# Swapping side chains on a minibinder against YdbP

The most distinctive residue at this site on YdbP, a thioredoxin-like protein from Sporolactobacillus, is a loop tryptophan, whose broad indole ring sits among prolines and charged side chains.

Target sequence: MKAIETAEEFKEVTGQPKTVIIKFETTWCPDCKRLNTYVDDIVKDFSFEWFSADRDKFPDLSEKYQVLGIPSLLAFRNGEKTAHLRADDKSPDEIREYLKTIEA

Starting minibinder, 93 residues: SVEEEASFLDNPDPGPHAAFLLAMRDLTRKYARQFRSGKISVKKLIRPYAVLLADSRHYLRKQGRSLSRHNRRLVIRLIRFLERLIRELRAMQ

In silico complex, binder last:
Amino acid sequence: MKAIETAEEFKEVTGQPKTVIIKFETTWCPDCKRLNTYVDDIVKDFSFEWFSADRDKFPDLSEKYQVLGIPSLLAFRNGEKTAHLRADDKSPDEIREYLKTIEA
Amino acid sequence: SVEEEASFLDNPDPGPHAAFLLAMRDLTRKYARQFRSGKISVKKLIRPYAVLLADSRHYLRKQGRSLSRHNRRLVIRLIRFLERLIRELRAMQ
Repeated sequence: MKAIETAEEFKEVTGQPKTVIIKFETTWCPDCKRLNTYVDDIVKDFSFEWFSADRDKFPDLSEKYQVLGIPSLLAFRNGEKTAHLRADDKSPDEIREYLKTIEA
Repeated sequence: SVEEEASFLDNPDPGPHAAFLLAMRDLTRKYARQFRSGKISVKKLIRPYAVLLADSRHYLRKQGRSLSRHNRRLVIRLIRFLERLIRELRAMQ
């Protein structure tokens, strides 16, 4: 999963006319480490493009999109947030259901 | 200075929780440097510290049983330190 390194890159990938999933996380977060043990299996089951973003590197983005909990899975299309899941307390099945709703 | 005050986080007990404590030290210092250099205003500085405070409270709640006595004491001190920093910044507005 490619990590977003700049705010310009964030705008580019989230501005696309297709749905992009942004996984907001941090390097120190135990819930993020737990998600990362299985997230690749989930990613390959869906046709979305996926990126990660360090919440602490982008405090203005985390404020703008109201990323309070980590990890969080946000969907973007045409520069707008279209869906938001706080994933710190979600099971793999709950995350799959969220993504099925976005896909539909 | 805030940068010097954060030095209480220099020596966490080793293990998985050290990464959290050292990250909190480094982020606190980073934001203090940005403020001192004029890169960030008082208004814009409160939010990042409030996020670190929320993270630290959450970390204590979820990881408290696995923290060593020393590391738990550092997290509690970190929480109090961030609370004071935020109060001081709000008073400056």

All the complexes here are computer models, so every contact and binding outcome is predicted rather than measured.

That tryptophan is Trp28. In the starting model, the binder surrounds it with Phe20, Ala23 and Met24 from helix 2, and Asp55 and Tyr59 from helix 3. Binder Tyr59 and Gln63 lie against target Pro30, while binder Leu27 and Tyr31 meet target Asp56. Salt bridges join binder Asp55 to target Arg55 and binder Lys62 to target Asp31, and binder Arg47 rests on target Glu63.

Every swap is in the binder. Each design is made from the incumbent, meaning the best design so far, and compared with it.

## Design 1: F20Y and A23P

With F20Y and A23P together, predicted affinity is far lower. Both original residues contact target Trp28 from helix 2, and the variant has no reliable docked position. Tyrosine adds a polar hydroxyl, while proline removes a backbone hydrogen bond donor and tends to distort a helix. Either could be responsible, and neither is kept.

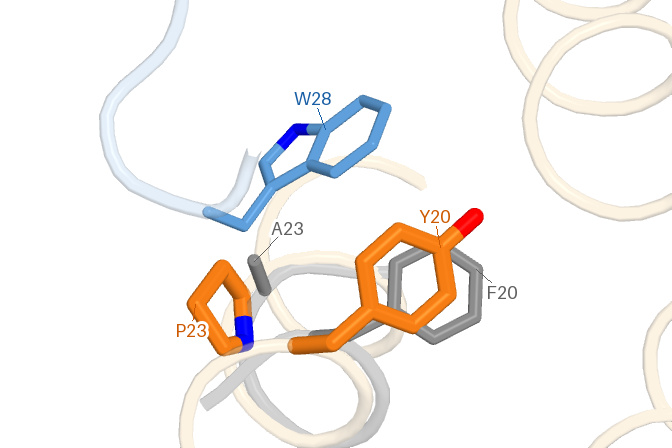
F20Y and A23P laid onto the earlier pose beside target Trp28, with old side chains in gray, new ones in orange and target residues in blue. Only one of the repeated predictions is pictured each time, with dashes for its possible hydrogen bonds; the description keeps to bonds found in a majority of the models.

## Design 2: F20A

F20A is far inferior by the score. A methyl group replaces the phenyl ring that lies against target Trp28, and the model can no longer place the binder with confidence. The likely cost is the loss of a broad nonpolar contact with the indole.

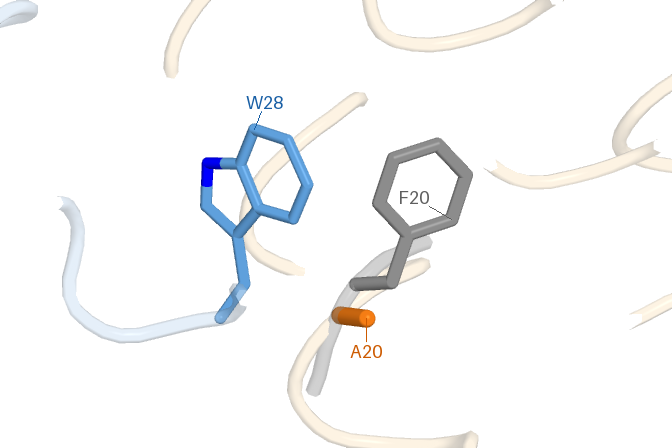
F20A superimposed on the earlier pose, with target Trp28.

## Design 3: F20Y

On its own, F20Y gives much lower predicted affinity, so proline isn't needed for a drop like that in design 1. The ring survives, yet the binding mode becomes uncertain. Perhaps the space beside target Trp28 has no room for a hydroxyl, or buries it without a hydrogen bond partner.

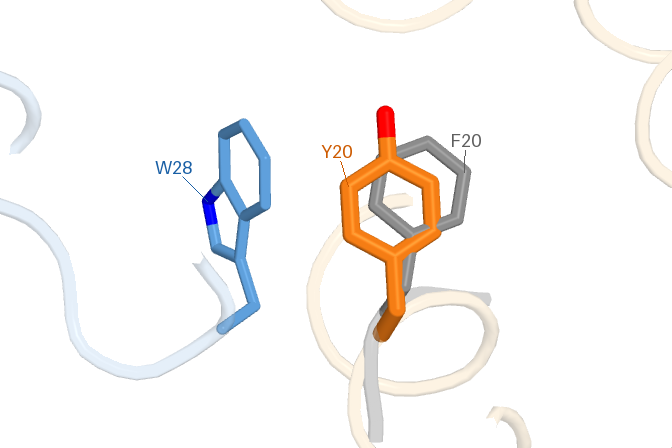
F20Y alone, overlaid on the earlier pose next to target Trp28.

## Design 4: R47I and Y59L

The helix 3 pair R47I and Y59L leaves predicted affinity far below the incumbent's. Isoleucine removes a positive charge beside target Glu63, and leucine replaces the ring that spans target Trp28 and Pro30. No dependable complex emerges, and the two losses can't be separated here.

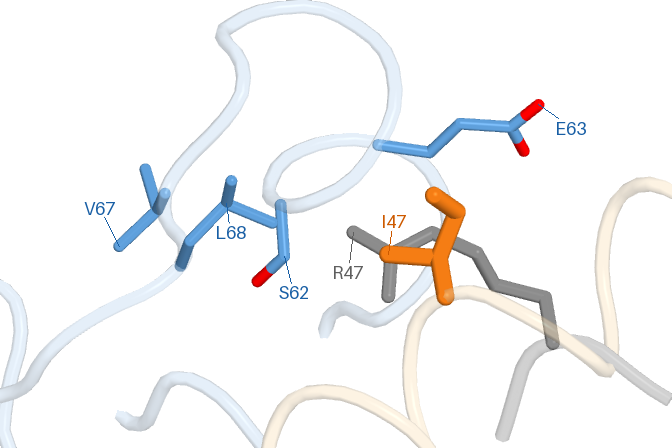
R47I with target Ser62, Glu63, Val67 and Leu68.

## Design 5: F20L

Predicted affinity falls sharply with F20L. Leucine keeps this helix 2 position hydrophobic, but the defined contact with target Trp28 gives way to an uncertain placement. This suggests that shape matters as well as greasiness, since a shorter, branched side chain can't reproduce a flat ring.

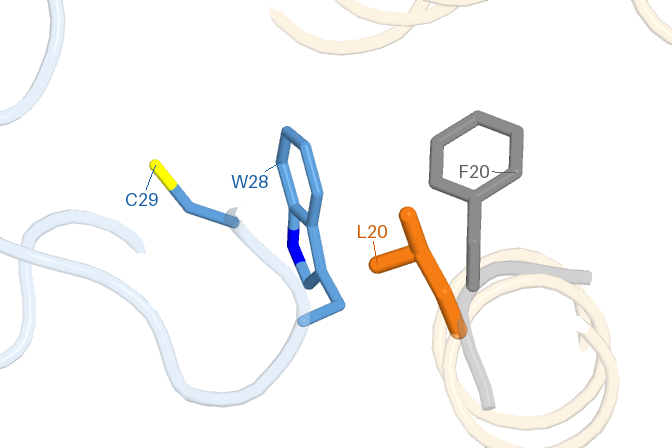
F20L placed on the earlier pose, near target Trp28 and Cys29.

## Design 6: Y59T

Y59T is inferior by the score, though less severely than the preceding designs. Threonine is probably too short to cover target Trp28 and Pro30 as tyrosine does, and its beta branch suits helix 3 poorly. The model offers no trustworthy arrangement to check this against. The starting design remains the incumbent.

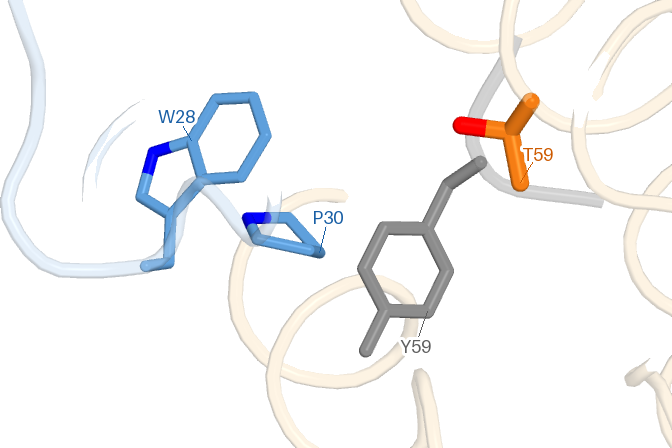
Y59T beside target Trp28 and Pro30.

## Design 7: L21F

L21F raises predicted affinity and becomes the incumbent. Neither leucine nor phenylalanine at this helix 2 position touches the target consistently, so the contacts don't explain the gain. The larger ring might improve packing within the binder, but that is conjecture.

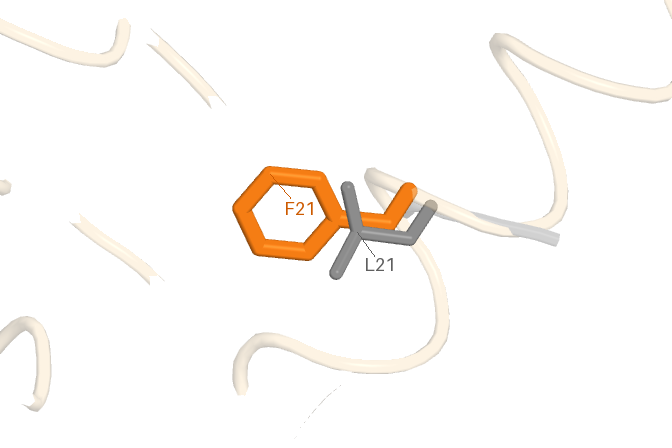
L21F, with no target residue near enough to draw.

## Design 8: L27V and V51L

Combining L27V with V51L makes a design that is far inferior by the score. On helix 2, Val27 still touches target Asp56. On helix 3, Leu51 presses against target Arg55 and Leu68, whereas valine only grazes the arginine. Binder Tyr31 also recovers the hydrogen bond to the target Asp56 backbone seen in the starting model.

These added contacts don't account for the drop. Valine's lower helix propensity or crowding by leucine could contribute, and both swaps are discarded.

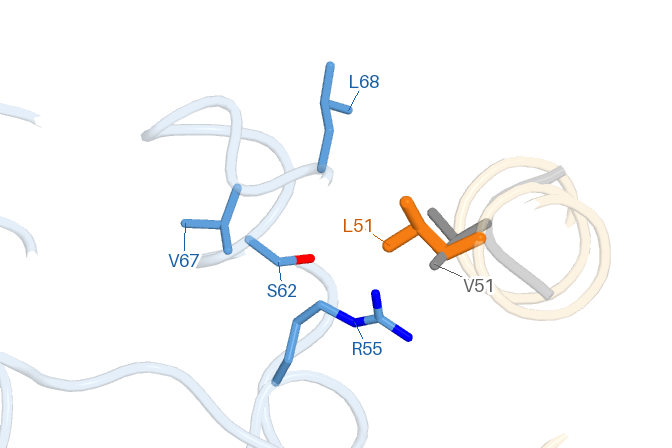
V51L among target Arg55, Ser62, Val67 and Leu68.

## Design 9: A19E

Predicted affinity is higher with A19E. Alanine at this helix 2 position hardly reaches target Trp28, but glutamate lies against the ring and forms a salt bridge with target Lys33. Binder Val51 also settles against target Arg55.

Glutamate seems to suit the spot because its methylene groups can cover the indole while its carboxylate reaches a positive charge. A19E joins L21F in the incumbent.

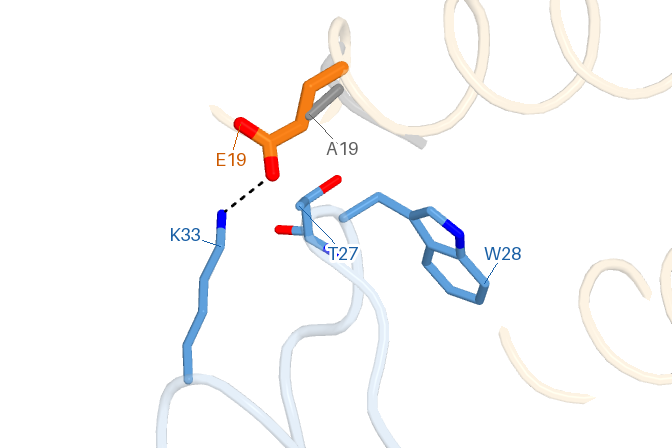
A19E with target Thr27, Trp28 and Lys33.

## Design 10: Y59K

Y59K sends predicted affinity far lower. The tyrosine ring against target Trp28 and Pro30 is gone, and the binder has no well-defined placement. Lysine is long, but a flexible, charged chain is probably a poor match for two rigid, largely nonpolar rings.

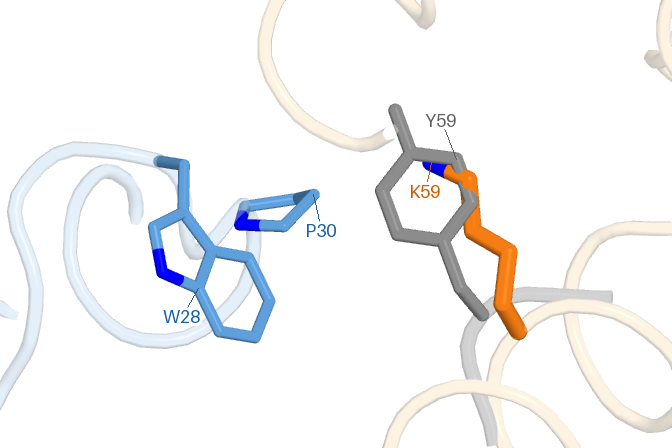
Y59K next to target Trp28 and Pro30.

## Design 11: K44V and Y59R

By the score, K44V with Y59R is far inferior. On helix 3, Lys44 only brushes target Glu63, whereas Tyr59 sits against target Trp28 and Pro30. The variant can't be docked reliably. Earlier results make the missing tyrosine the likelier cause, although valine's share isn't isolated.

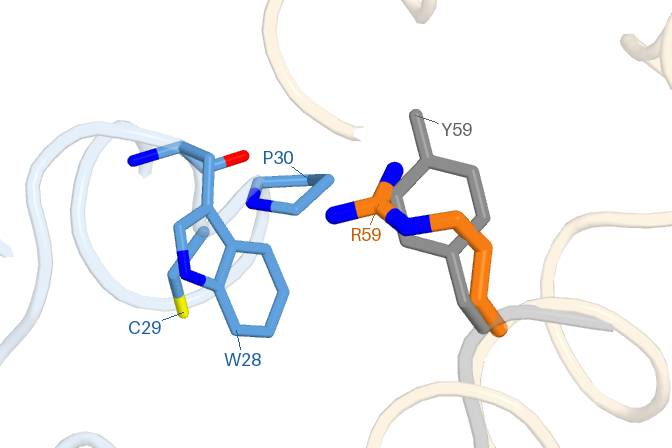
Y59R overlaid on the earlier pose, with target Trp28, Cys29 and Pro30.

## Design 12: F20R

F20R has much lower predicted affinity than the incumbent. Arginine can stack on tryptophan in other settings, but here it yields no convincing complex. Taken with alanine, tyrosine and leucine, it suggests that this spot against target Trp28 needs both the shape and the nonpolar character of phenylalanine.

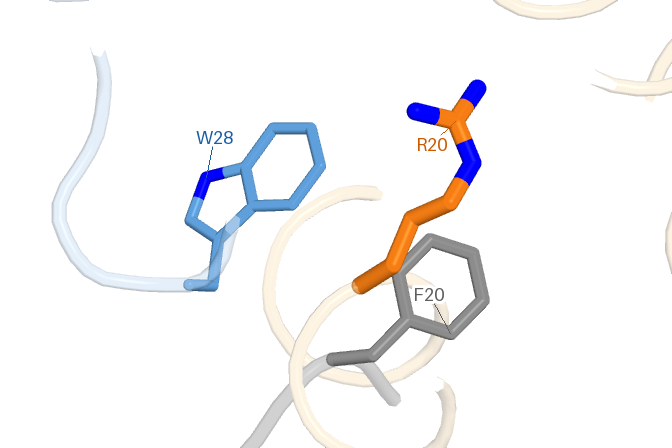
F20R alongside target Trp28.

## Design 13: M24K

M24K is superior by the score and is carried forward. Like methionine, lysine lies against target Trp28 from helix 2, presumably using its hydrocarbon stem. Meanwhile, binder Val51 trades its contact with target Arg55 for one with target Leu68.

The new positive charge sits close to target Arg55, which would normally be unfavorable, so the contacts don't readily explain the gain. Nearby acids, binder Asp55 and target Asp56, may offset the repulsion.

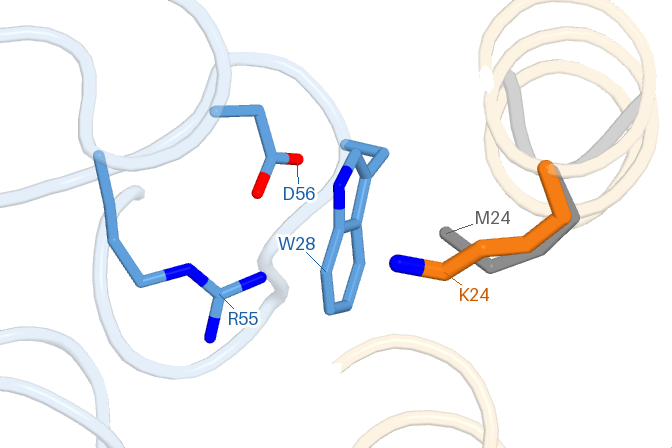
M24K with target Trp28, Arg55 and Asp56.

## Design 14: E19K and F20Y

Predicted affinity drops steeply when E19K comes with F20Y. The charge reversal replaces the salt bridge partner of target Lys33 with another lysine, and tyrosine again alters the ring beside target Trp28. The binder's position becomes uncertain. Since F20Y is already very costly alone, this design can't tell us what E19K costs.

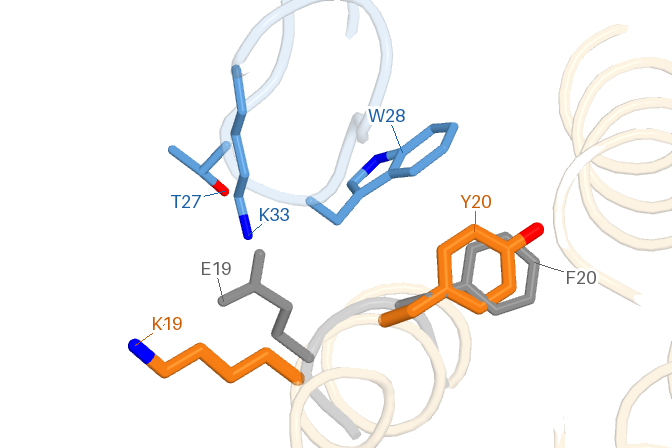
E19K and F20Y laid onto the earlier pose, near target Thr27, Trp28 and Lys33.

## Design 15: K43E

K43E leaves predicted affinity essentially unchanged. This helix 3 position makes no lasting contact with the target as either lysine or glutamate, which probably explains why it tolerates a charge reversal. The incumbent keeps Lys43.

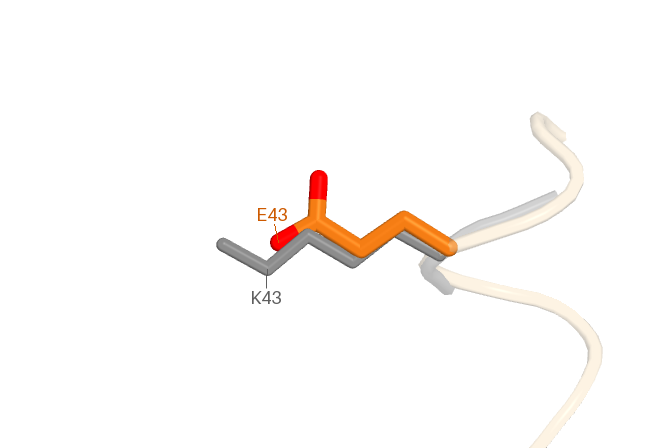
K43E, where no target residue is close enough to be shown.

## Design 16: R47M and D55F

The design carrying R47M and D55F is far inferior by the score. In the incumbent, binder Arg47 rests on target Glu63 and hydrogen bonds to the target's Ser62 side chain and Ser62 and Val67 backbone. Binder Asp55 touches target Trp28 and pairs with target Arg55, despite the like charge of target Asp56 nearby.

Methionine and phenylalanine can't replace these polar interactions from helix 3, and no reliable binding mode appears. Either loss, or the bulk of the new ring, might be to blame.

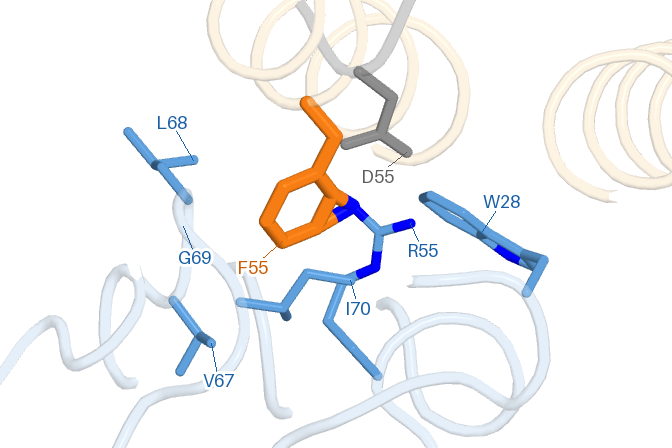
D55F with target Trp28, Arg55, Val67, Leu68, Gly69 and Ile70.

## Design 17: P48L and L67M

Together, P48L and L67M give higher predicted affinity, and both enter the incumbent. Binder Pro48 has no consistent target contact, while Leu48 sits against target Pro59. Position 67, in a binder loop, makes no stable contact before or after.

Elsewhere, binder Lys44 gains salt bridges to target Asp60 and Glu63, and binder Arg47 gains one to that same glutamate. In exchange, Arg47 loses its hydrogen bond to the target Ser62 backbone, and binder Val51 leaves target Leu68. Removing a proline may regularize helix 3 while adding a nonpolar contact, but neither swap is tested alone, so the gain belongs to the pair.

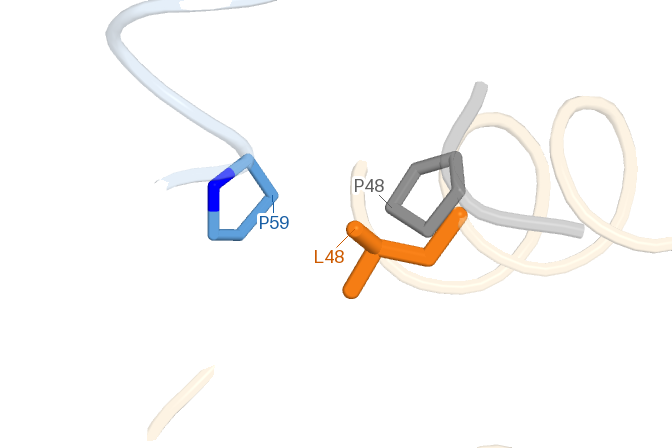
P48L beside target Pro59.

## Design 18: Y31W

Y31W is about level with the incumbent by the score. At this stage, Tyr31 on helix 2 only skims target Asp56, and tryptophan instead leans on target Pro59. The new contact brings no evident net benefit, so tyrosine stays.

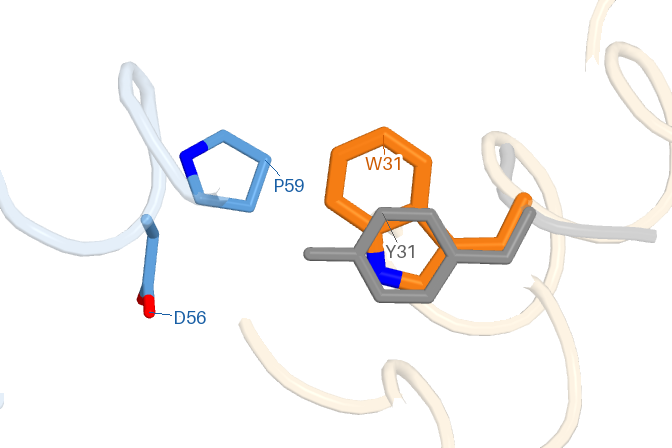
Y31W with target Asp56 and Pro59.

## The resulting binder

The best overall is design 17, which carries A19E, L21F, M24K, P48L and L67M. Its predicted affinity is far higher than the starting design's, and its interface is modeled with confidence.

Final sequence: SVEEEASFLDNPDPGPHAEFFLAKRDLTRKYARQFRSGKISVKKLIRLYAVLLADSRHYLRKQGRSMSRHNRRLVIRLIRFLERLIRELRAMQ

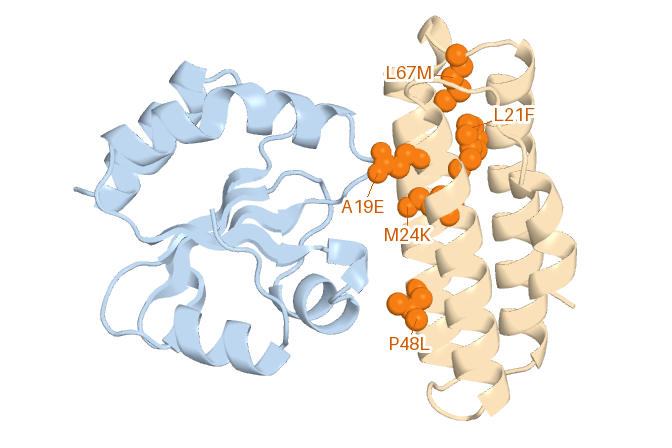
The whole final complex, with the target in pale blue, the binder in pale orange and side chains that differ from the start as orange spheres.

## What YdbP wants from a binder

The predictions favor a close-fitting enclosure around target Trp28. The clearest preferences are phenylalanine at binder position 20, where even tyrosine fares badly, and tyrosine at position 59, which also covers target Pro30. Binder Ala23, Lys24 and Asp55 line the same enclosure, with lysine preferred to methionine at 24. Glutamate at 19 adds both ring contact and a partner for target Lys33.

Around that center, the best model pairs opposite charges: binder Asp55 with target Arg55, binder Lys62 with target Asp31 and Asp88, binder Lys44 with target Asp60 and Glu63, and binder Arg47 with target Glu63. None of these four binder positions is tested by a single swap. The predictions also favor binder Leu48 against target Pro59, introduced together with Met67, and binder Phe21, which has no steady target contact.

For predicted affinity, avoid small, aliphatic, hydroxyl-bearing or positively charged replacements for binder Phe20, and short or positively charged ones for Tyr59. Nonpolar swaps at binder positions 44, 47 and 55, proline at 23, lysine at 19, and L27V with V51L also deserve caution, though the evidence against them comes only from paired swaps.